Researcher: A tryptophan on a strand marks this site on a Uma2 family endonuclease from Acetobacteraceae, possibly a single domain of it.

The target sequence is MDTVLDRPWTAEAFLAWEDRQEGKHEFDGQHVIEMTGGSIAHQRIVFNLCLALMGLIGDRPLLVVQEMRVRAGASVRYPDVVICAGPLDQTIRTLTDALAAFEVLSDDTATTDRVKKLLDYAALPSLRSYVLLEQTAVAATLFRREPGGPWIATAHTEGTLDLPGLGITLPLTDLYSGLSFPAG

The starting minibinder is MKETLIFEGTHIVRVLIDEEAYKNNKEISEKVDEAIELFVRYFRGEGVSFEDVEDWVEDEGISDYMQPEEL

Co-folded model of the target and the binder:
């Protein structure tokens, strides 16, 4: 058994430790963070997103996966949904790259999974799109970049999210199908 | 510091971040992450002004590691 509390961890040591655990954890380069479950709204948005993405990628050599751990430099994260290049060995338990990542923001400020991970994801060489989806309104923030360049953020409350390098045009309201929000 | 984030809306805001400090200091990285969340709220028009985010950055003591510039 690995004695986690006695020394600083590497991402490698974290991954070996997590392989023996029940439940999912993230590693921010220094701390192990236990993950909590999401709301019904969170779960529905993730489902709608996966459904929409699967329809849009068709038979292209791309994979849409959810709740898959991703190693980004010294950190290990669990984005809600990822698009990555395929094919991949079906036995892989850790992604080391991604083309796009999606996070549904918490409705609880005390346990939020908010924008904290954006700069960690910069370590993924192929990542061009990082999308934050609100669960309390039809709203998204799209972070895009060219390789080596800055993240460029745009806010969306309607229309489509265009994912650079993927040729995907994702209708925002499709992600919120079956959800209702109070008028502002 | 490096130009790390650009918010494109009614105005353009460039955010310079000391990426070495971000990688190597957890306290700084946690505060920078919170500032980025505030920028997202400002950018979305959720009752946060640019001045509110600037004040937060100064109050948290991270002005040496993160500098917003409105164009």
């Amino acid at each position: 058994m690995d004695t986690v509390l006695d020394r600083p961890w590497t991402a490698e040591a974290f991954l070996a430790w997590e392989d023996r655990q029940e439940g999912k954890h993230e590693f921010d380069g220094q701390h192990v963070i236990e993950m909590t479950g999401g709301s019904i709204a969170h779960q529905r948005i993730v489902f709608n997103l996966c459904l929409a993405l699967m329809g849009l990628i068709g038979d292209r050599p791309l994979l849409v996966v959810q709740e898959m751990r991703v190693r980004a430099g010294a950190s290990v994260r669990y984005p809600d949904v990822v698009i990555c290049a395929g094919p991949l060995d079906q036995t892989i338990r850790t992604l080391t790259d991604a083309l796009a990542a999606f996070e549904v923001l918490s409705d609880d400020t005390a346990t939020t999974d908010r924008v904290k991970k954006l700069l960690d994801y910069a370590a993924l060489p192929s990542l061009r799109s990082y999308v934050l989806l609100e669960q309390t309104a039809v709203a998204a923030t799209l972070f895009r970049r060219e390789p080596g360049g800055p993240w460029i953020a745009t806010a969306h409350t309607e229309g489509t999210l265009d994912l650079p390098g993927l040729g995907i045009t994702l209708p925002l309201t499709d992600l919120y199908s079956g959800l209702s929000f109070p008028a502002g | 510091m490096k130009e790390t984030l650009i918010f494109e809306g009614t105005h353009i805001v460039r955010v310079l971040i000391d990426e070495e400090a971000y990688k190597n200091n957890k306290e700084i990285s946690e505060k920078v992450d919170e500032a980025i969340e505030l920028f997202v709220r400002y950018f979305r028009g959720e009752g946060v002004s640019f001045e509110d985010v600037e004040d937060w950055v100064e109050d948290e003591g991270i002005s040496d590691y993160m500098q917003p510039e409105e164009l």

How do they meet?

Modeller: Every structure and outcome here is computed, with the interface judged from predictions and nothing measured. The binder's first strand pairs through backbone hydrogen bonds with that tryptophan, Trp151, and with Ala153. Its second helix lies across the target's Val115, Leu119 and Phe143.

Researcher: What does Leu5Gly/Arg41Tyr do to the binder?

Modeller: Predicted binding is far weaker, and no reliable pose emerges. Leu5, on the first strand, rests against the target's Leu118, Phe143 and Trp151, while Arg41 on the second helix only grazes target Arg114. Glycine probably empties a hydrophobic contact and loosens the strand, though the changes aren't tested separately.

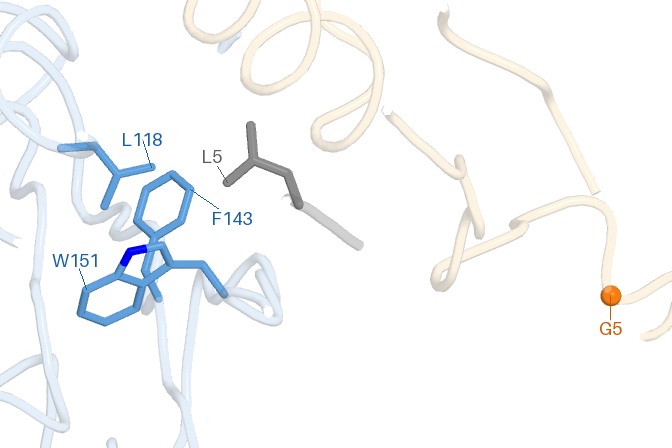
Leu5Gly is laid onto the earlier pose by Leu118, Phe143 and Trp151, with the old side chain gray, the new orange and target residues blue. The close-ups each come from a single predicted structure, whose polar contacts are dashed; the text goes by what most predictions agree on, which may be fewer bonds.

Researcher: And Val40Ile/Phe43Ile, on the second helix?

Modeller: Predicted affinity rises sharply, making this mutant the running best. Both positions keep their target partners: Thr141 and Phe143 for Ile40, and Ala153, Thr154 and Ala155 for Ile43. The pose shifts, and binder Glu8 gains a salt bridge to target Arg144, while binder Ile17 reaches Val115 and Glu19 reaches Leu119. Adding bulk at 40 and trimming it at 43 may seat the helix better, but the credit is shared.

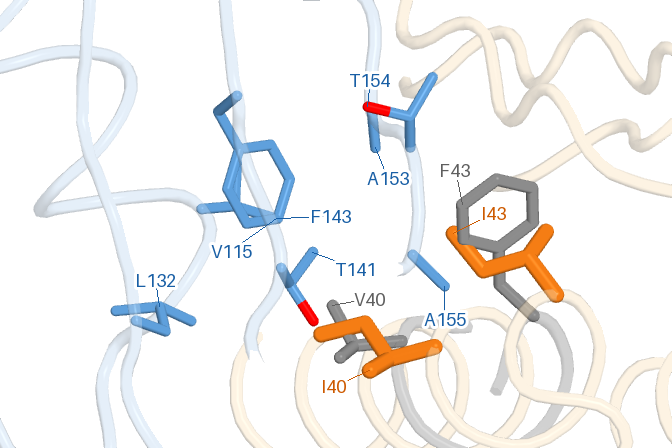
Val40Ile and Phe43Ile are shown with Thr141, Phe143, Ala153, Thr154 and Ala155.

Researcher: With those carried forward, what about Leu5Pro/Glu37Met?

Modeller: The pair is predicted to impair binding severely, leaving no dependable pose. Leu5 had touched the target's Leu118 and Trp151, and proline is both shorter and badly suited to a strand. On the second helix, uncharged methionine cannot keep Glu37's salt bridge to target Arg114. Either could contribute.

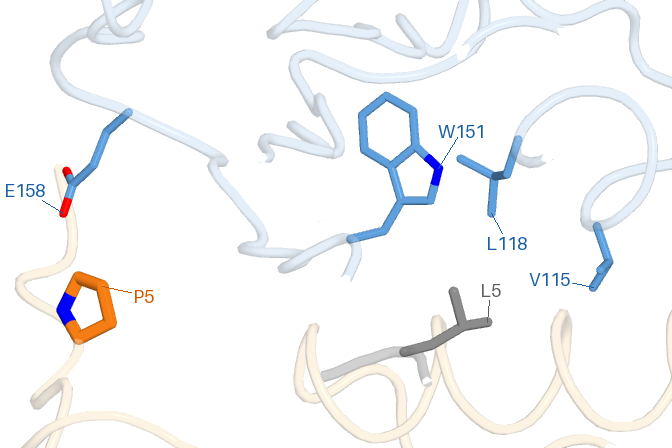
Leu5Pro is overlaid on the earlier pose near Val115, Leu118 and Trp151.

Researcher: How does Ile6Glu/Tyr22Ile fare?

Modeller: Predicted affinity falls steeply. Glu6 keeps the strand pairing and still meets the target's Pro150 and Ile152, but brings a charge to these nonpolar neighbours. On the first helix, Ile22 touches target Val115 and Leu119 but loses tyrosine's hydrogen bond to the backbone of Lys116. Both plausibly cost more than a new salt bridge from binder Asp33 to Arg114 returns.

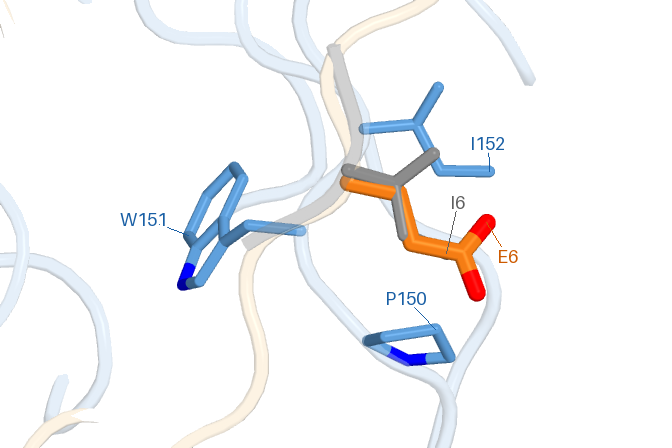
Ile6Glu is shown beside Pro150, Trp151 and Ile152.

Researcher: What happens with Glu3Pro/Glu19Arg?

Modeller: Predicted binding is much weaker. Both glutamates had leaned on target Leu119. Pro3, on the first strand, has no stable contact, while Arg19, on the first helix, hydrogen bonds to Leu119's backbone. Binder Ile17 and Asp33 lose their hold on Val115, and binder Arg44 ends up near the target's like-charged Arg114, suggesting a disturbed fit overall.

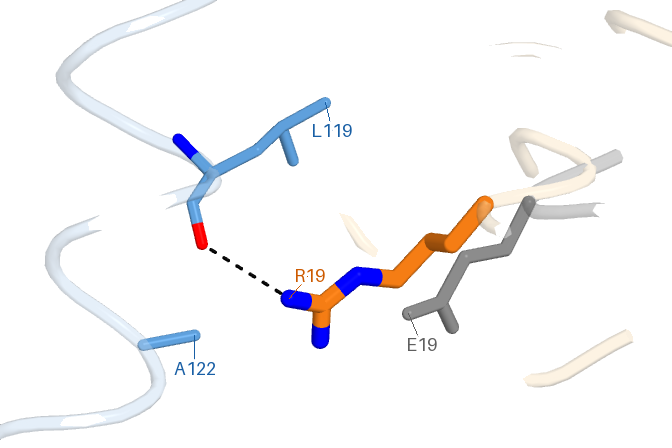
Glu19Arg is shown with Leu119 and Ala122.

Researcher: And Ile6Asn/Glu19Asn?

Modeller: This mutant is predicted to diminish binding greatly, and its placement is uncertain. Ile6 had covered the target's Pro150 and Ile152, and Glu19 had touched Leu119. Asparagine is short, polar and a poor strand former. Together with the glutamate result, this suggests position 6 prefers a hydrophobic side chain, though neither change there comes alone.

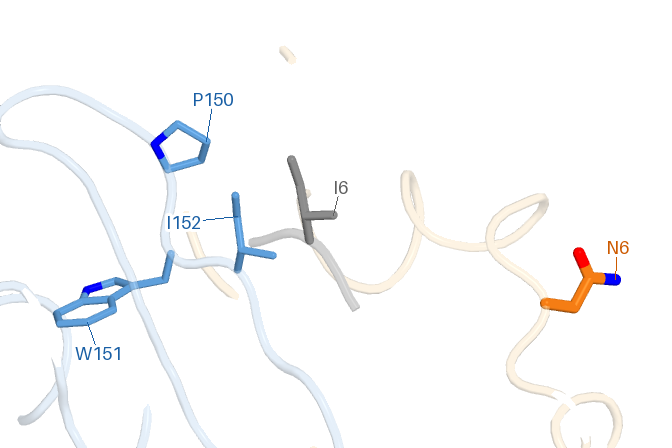
Ile6Asn is placed on the earlier pose beside Pro150, Trp151 and Ile152.

Researcher: What about Ile36Leu/Glu37Ser, in the second helix?

Modeller: Predicted binding is essentially unchanged, so the running best stays. Leu36 meets target Val115 as isoleucine did. Ser37 gives up the Arg114 salt bridge but touches target Thr111 and hydrogen bonds to Thr112. That bridge therefore looks replaceable, perhaps because the new polar contact compensates.

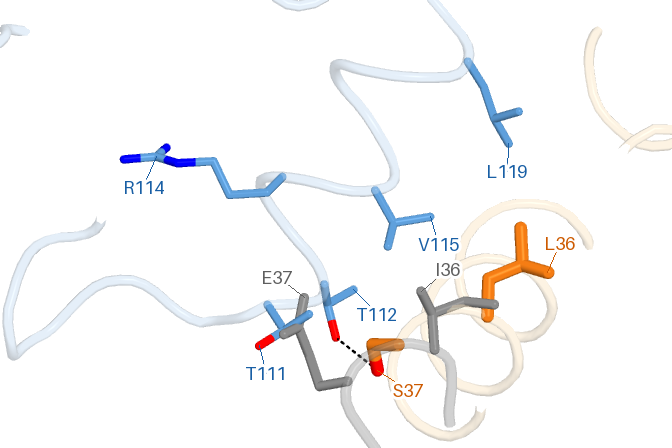
Ile36Leu and Glu37Ser are shown with Thr111, Thr112, Arg114, Val115 and Leu119.

Researcher: What does Thr4Ile do by itself?

Modeller: Predicted affinity drops a long way, with no trustworthy pose. Thr4 sits on the pairing strand against target Pro150. Isoleucine keeps the branched shape but swaps the hydroxyl for more hydrocarbon. Lost polarity or added bulk might matter, but the contacts don't explain so large an effect.

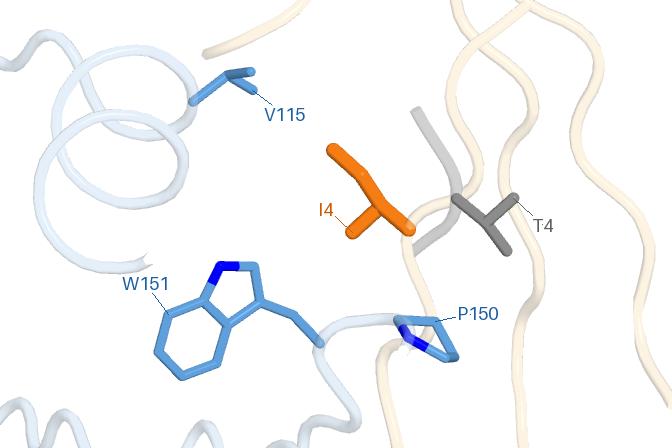
Thr4Ile is overlaid on the earlier pose near Val115, Pro150 and Trp151.

Researcher: And Glu8Leu/Ile36Leu?

Modeller: These are predicted to impair binding heavily. Leu8, on the first strand, keeps its backbone bond to target Ala153 and touches Ile152 and Thr154, but cannot form the Arg144 salt bridge. Leu36 still meets Val115, yet the pose shifts and binder Ile17 and Tyr22 leave that residue. Since Leu36 is tolerated alongside Ser37, the lost charge is the likelier cause.

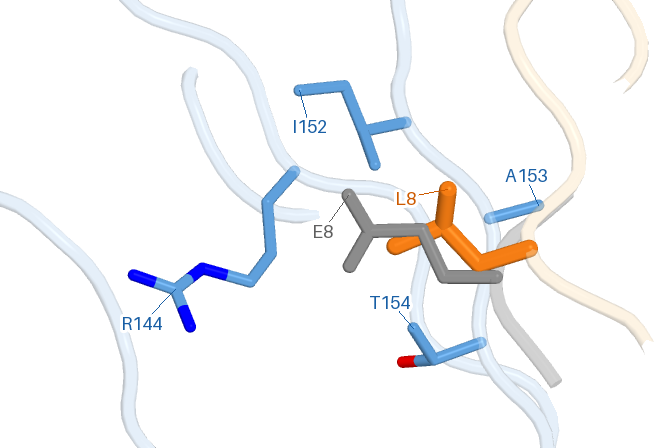
Glu8Leu is shown with Arg144, Ile152, Ala153 and Thr154.

Researcher: How about Glu3Asp/Glu8Asp?

Modeller: Predicted binding is far weaker, and the binder finds no convincing position. The charges remain, but each side chain is a carbon shorter. Asp8 may not reach target Arg144, and Asp3 may miss Leu119. Aspartate also suits strands less well than glutamate.

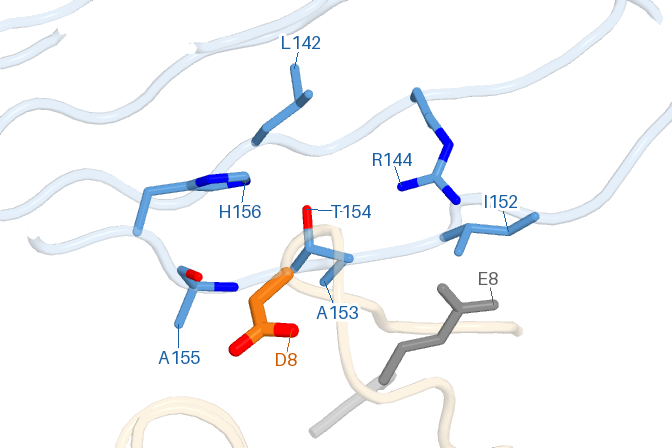
Glu8Asp is laid onto the earlier pose near Arg144, Ile152 and Ala153.

Researcher: What comes of Glu8Lys/Ile40Val?

Modeller: Predicted affinity falls markedly. Lys8 keeps the backbone bond and the contact with target Ile152, but puts a positive charge where glutamate paired with Arg144. Back at valine, position 40 no longer holds target Thr141 and Phe143. Lost attraction and looser packing probably both count.

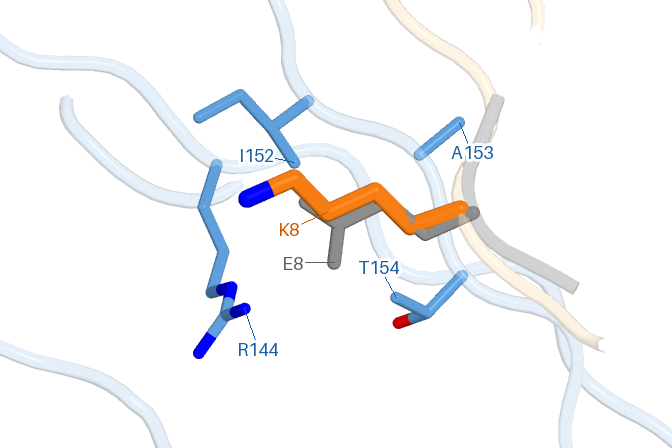
Glu8Lys is shown with Arg144, Ile152, Ala153 and Thr154.

Researcher: And Ile43Ala?

Modeller: It is predicted to diminish binding. Isoleucine had spanned the target's Ala153, Thr154 and Ala155, whereas alanine makes no lasting contact. Those small residues apparently need the binder to supply the bulk. Binder Arg44 also stops packing against Glu134.

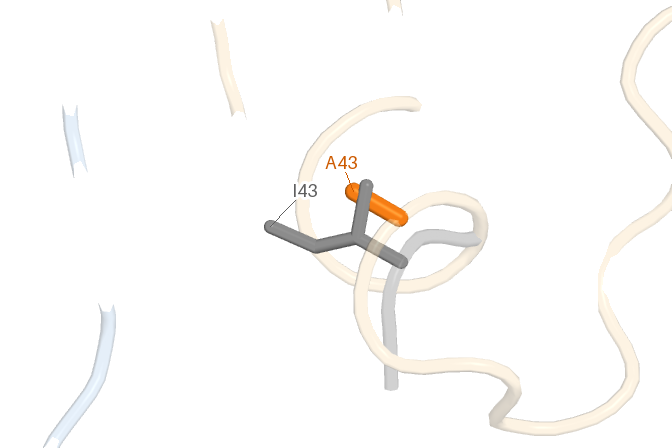
Ile43Ala is shown with the old binder laid onto the new pose and no target residue close enough to draw.

Researcher: What about Leu5Thr/Arg44Lys?

Modeller: Predicted binding is much weaker, with no credible pose. Threonine suits a strand but offers less hydrophobic surface to the target's Leu118 and Trp151. Arg44, on the second helix, had a salt bridge to target Glu134 and a hydrogen bond to Thr141. Lysine keeps the charge but may not manage both without arginine's broad guanidinium group.

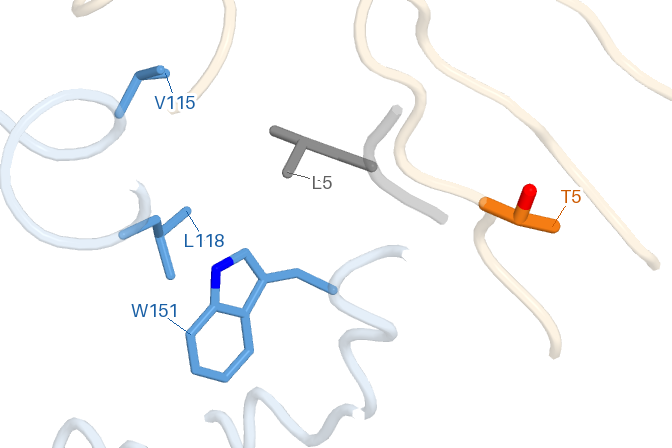
Leu5Thr is overlaid on the earlier pose near Val115, Leu118 and Trp151.

Researcher: What does Glu70Arg do?

Modeller: It is predicted to improve binding, and this mutant becomes the running best. Position 70, on the binder's third strand, makes no consistent target contact before or after, and binder Leu5 even loses Leu118. The charge reversal might act at a distance or through the fold, but the contacts don't account for the gain.

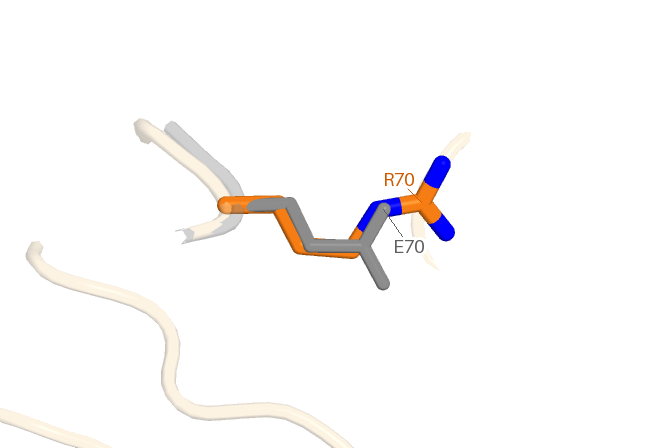
Glu70Arg is shown with no target residue near enough to draw.

Researcher: Keeping Arg70, what about Ile43Trp?

Modeller: Predicted affinity falls sharply. Tryptophan keeps the target's Ala153, Thr154 and Ala155 and adds Thr141, but binder Leu5 loses Phe143, Ile17 loses Val115 and Asp33 loses Asp113. The large ring may prop the helix away from its other partners.

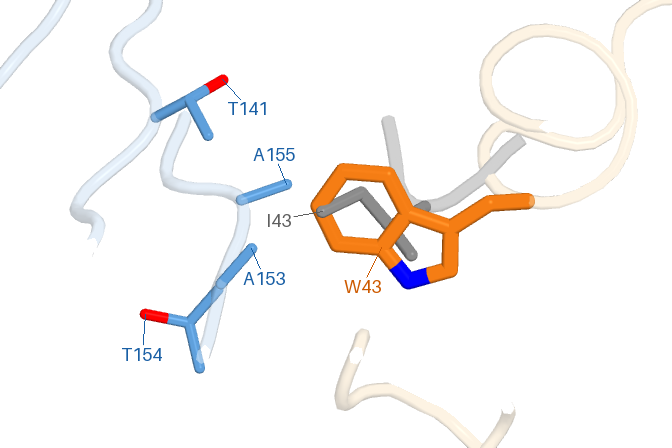
Ile43Trp is shown with Thr141, Ala153, Thr154 and Ala155.

Researcher: Which design is best overall?

Modeller: The one carrying Val40Ile/Phe43Ile/Glu70Arg, with a confidently modelled interface and far stronger predicted binding than the start.

Its sequence is MKETLIFEGTHIVRVLIDEEAYKNNKEISEKVDEAIELFIRYIRGEGVSFEDVEDWVEDEGISDYMQPERL

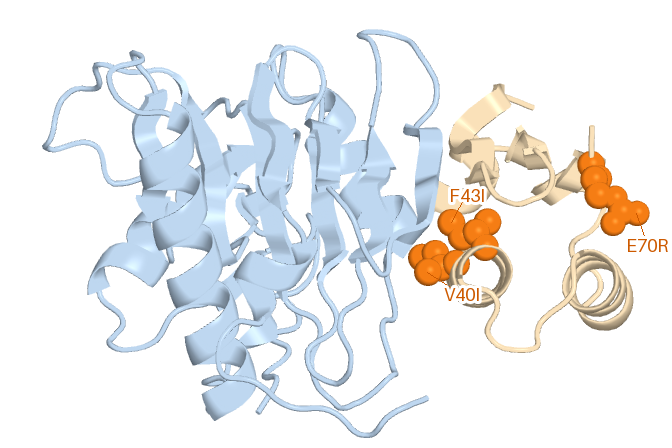
The final complex shows the target in pale blue, the binder in pale orange and the changed side chains as orange spheres.

Researcher: So what does this target want from a binder?

Modeller: The predictions favor a strand paired with the target's Trp151 and Ala153, carrying threonine at 4, hydrophobic side chains at 5 and 6, and glutamate at 8 to reach Arg144. On the second helix, they favor isoleucine at 40 against Phe143, a medium hydrophobic side chain at 43 over Ala153 to Ala155, and arginine at 44 facing Glu134. Binder Ile17, Tyr22 and Ile36 cover Val115, although 36 and 37 allow some variation, and Arg70 is preferred for unclear reasons.

Many of these preferences rest on paired changes. With that caution, the predictions argue against glycine or proline in the pairing strand, polar residues at 5 or 6, a shortened, neutral or positive side chain at 8, and anything tiny or very bulky at 43.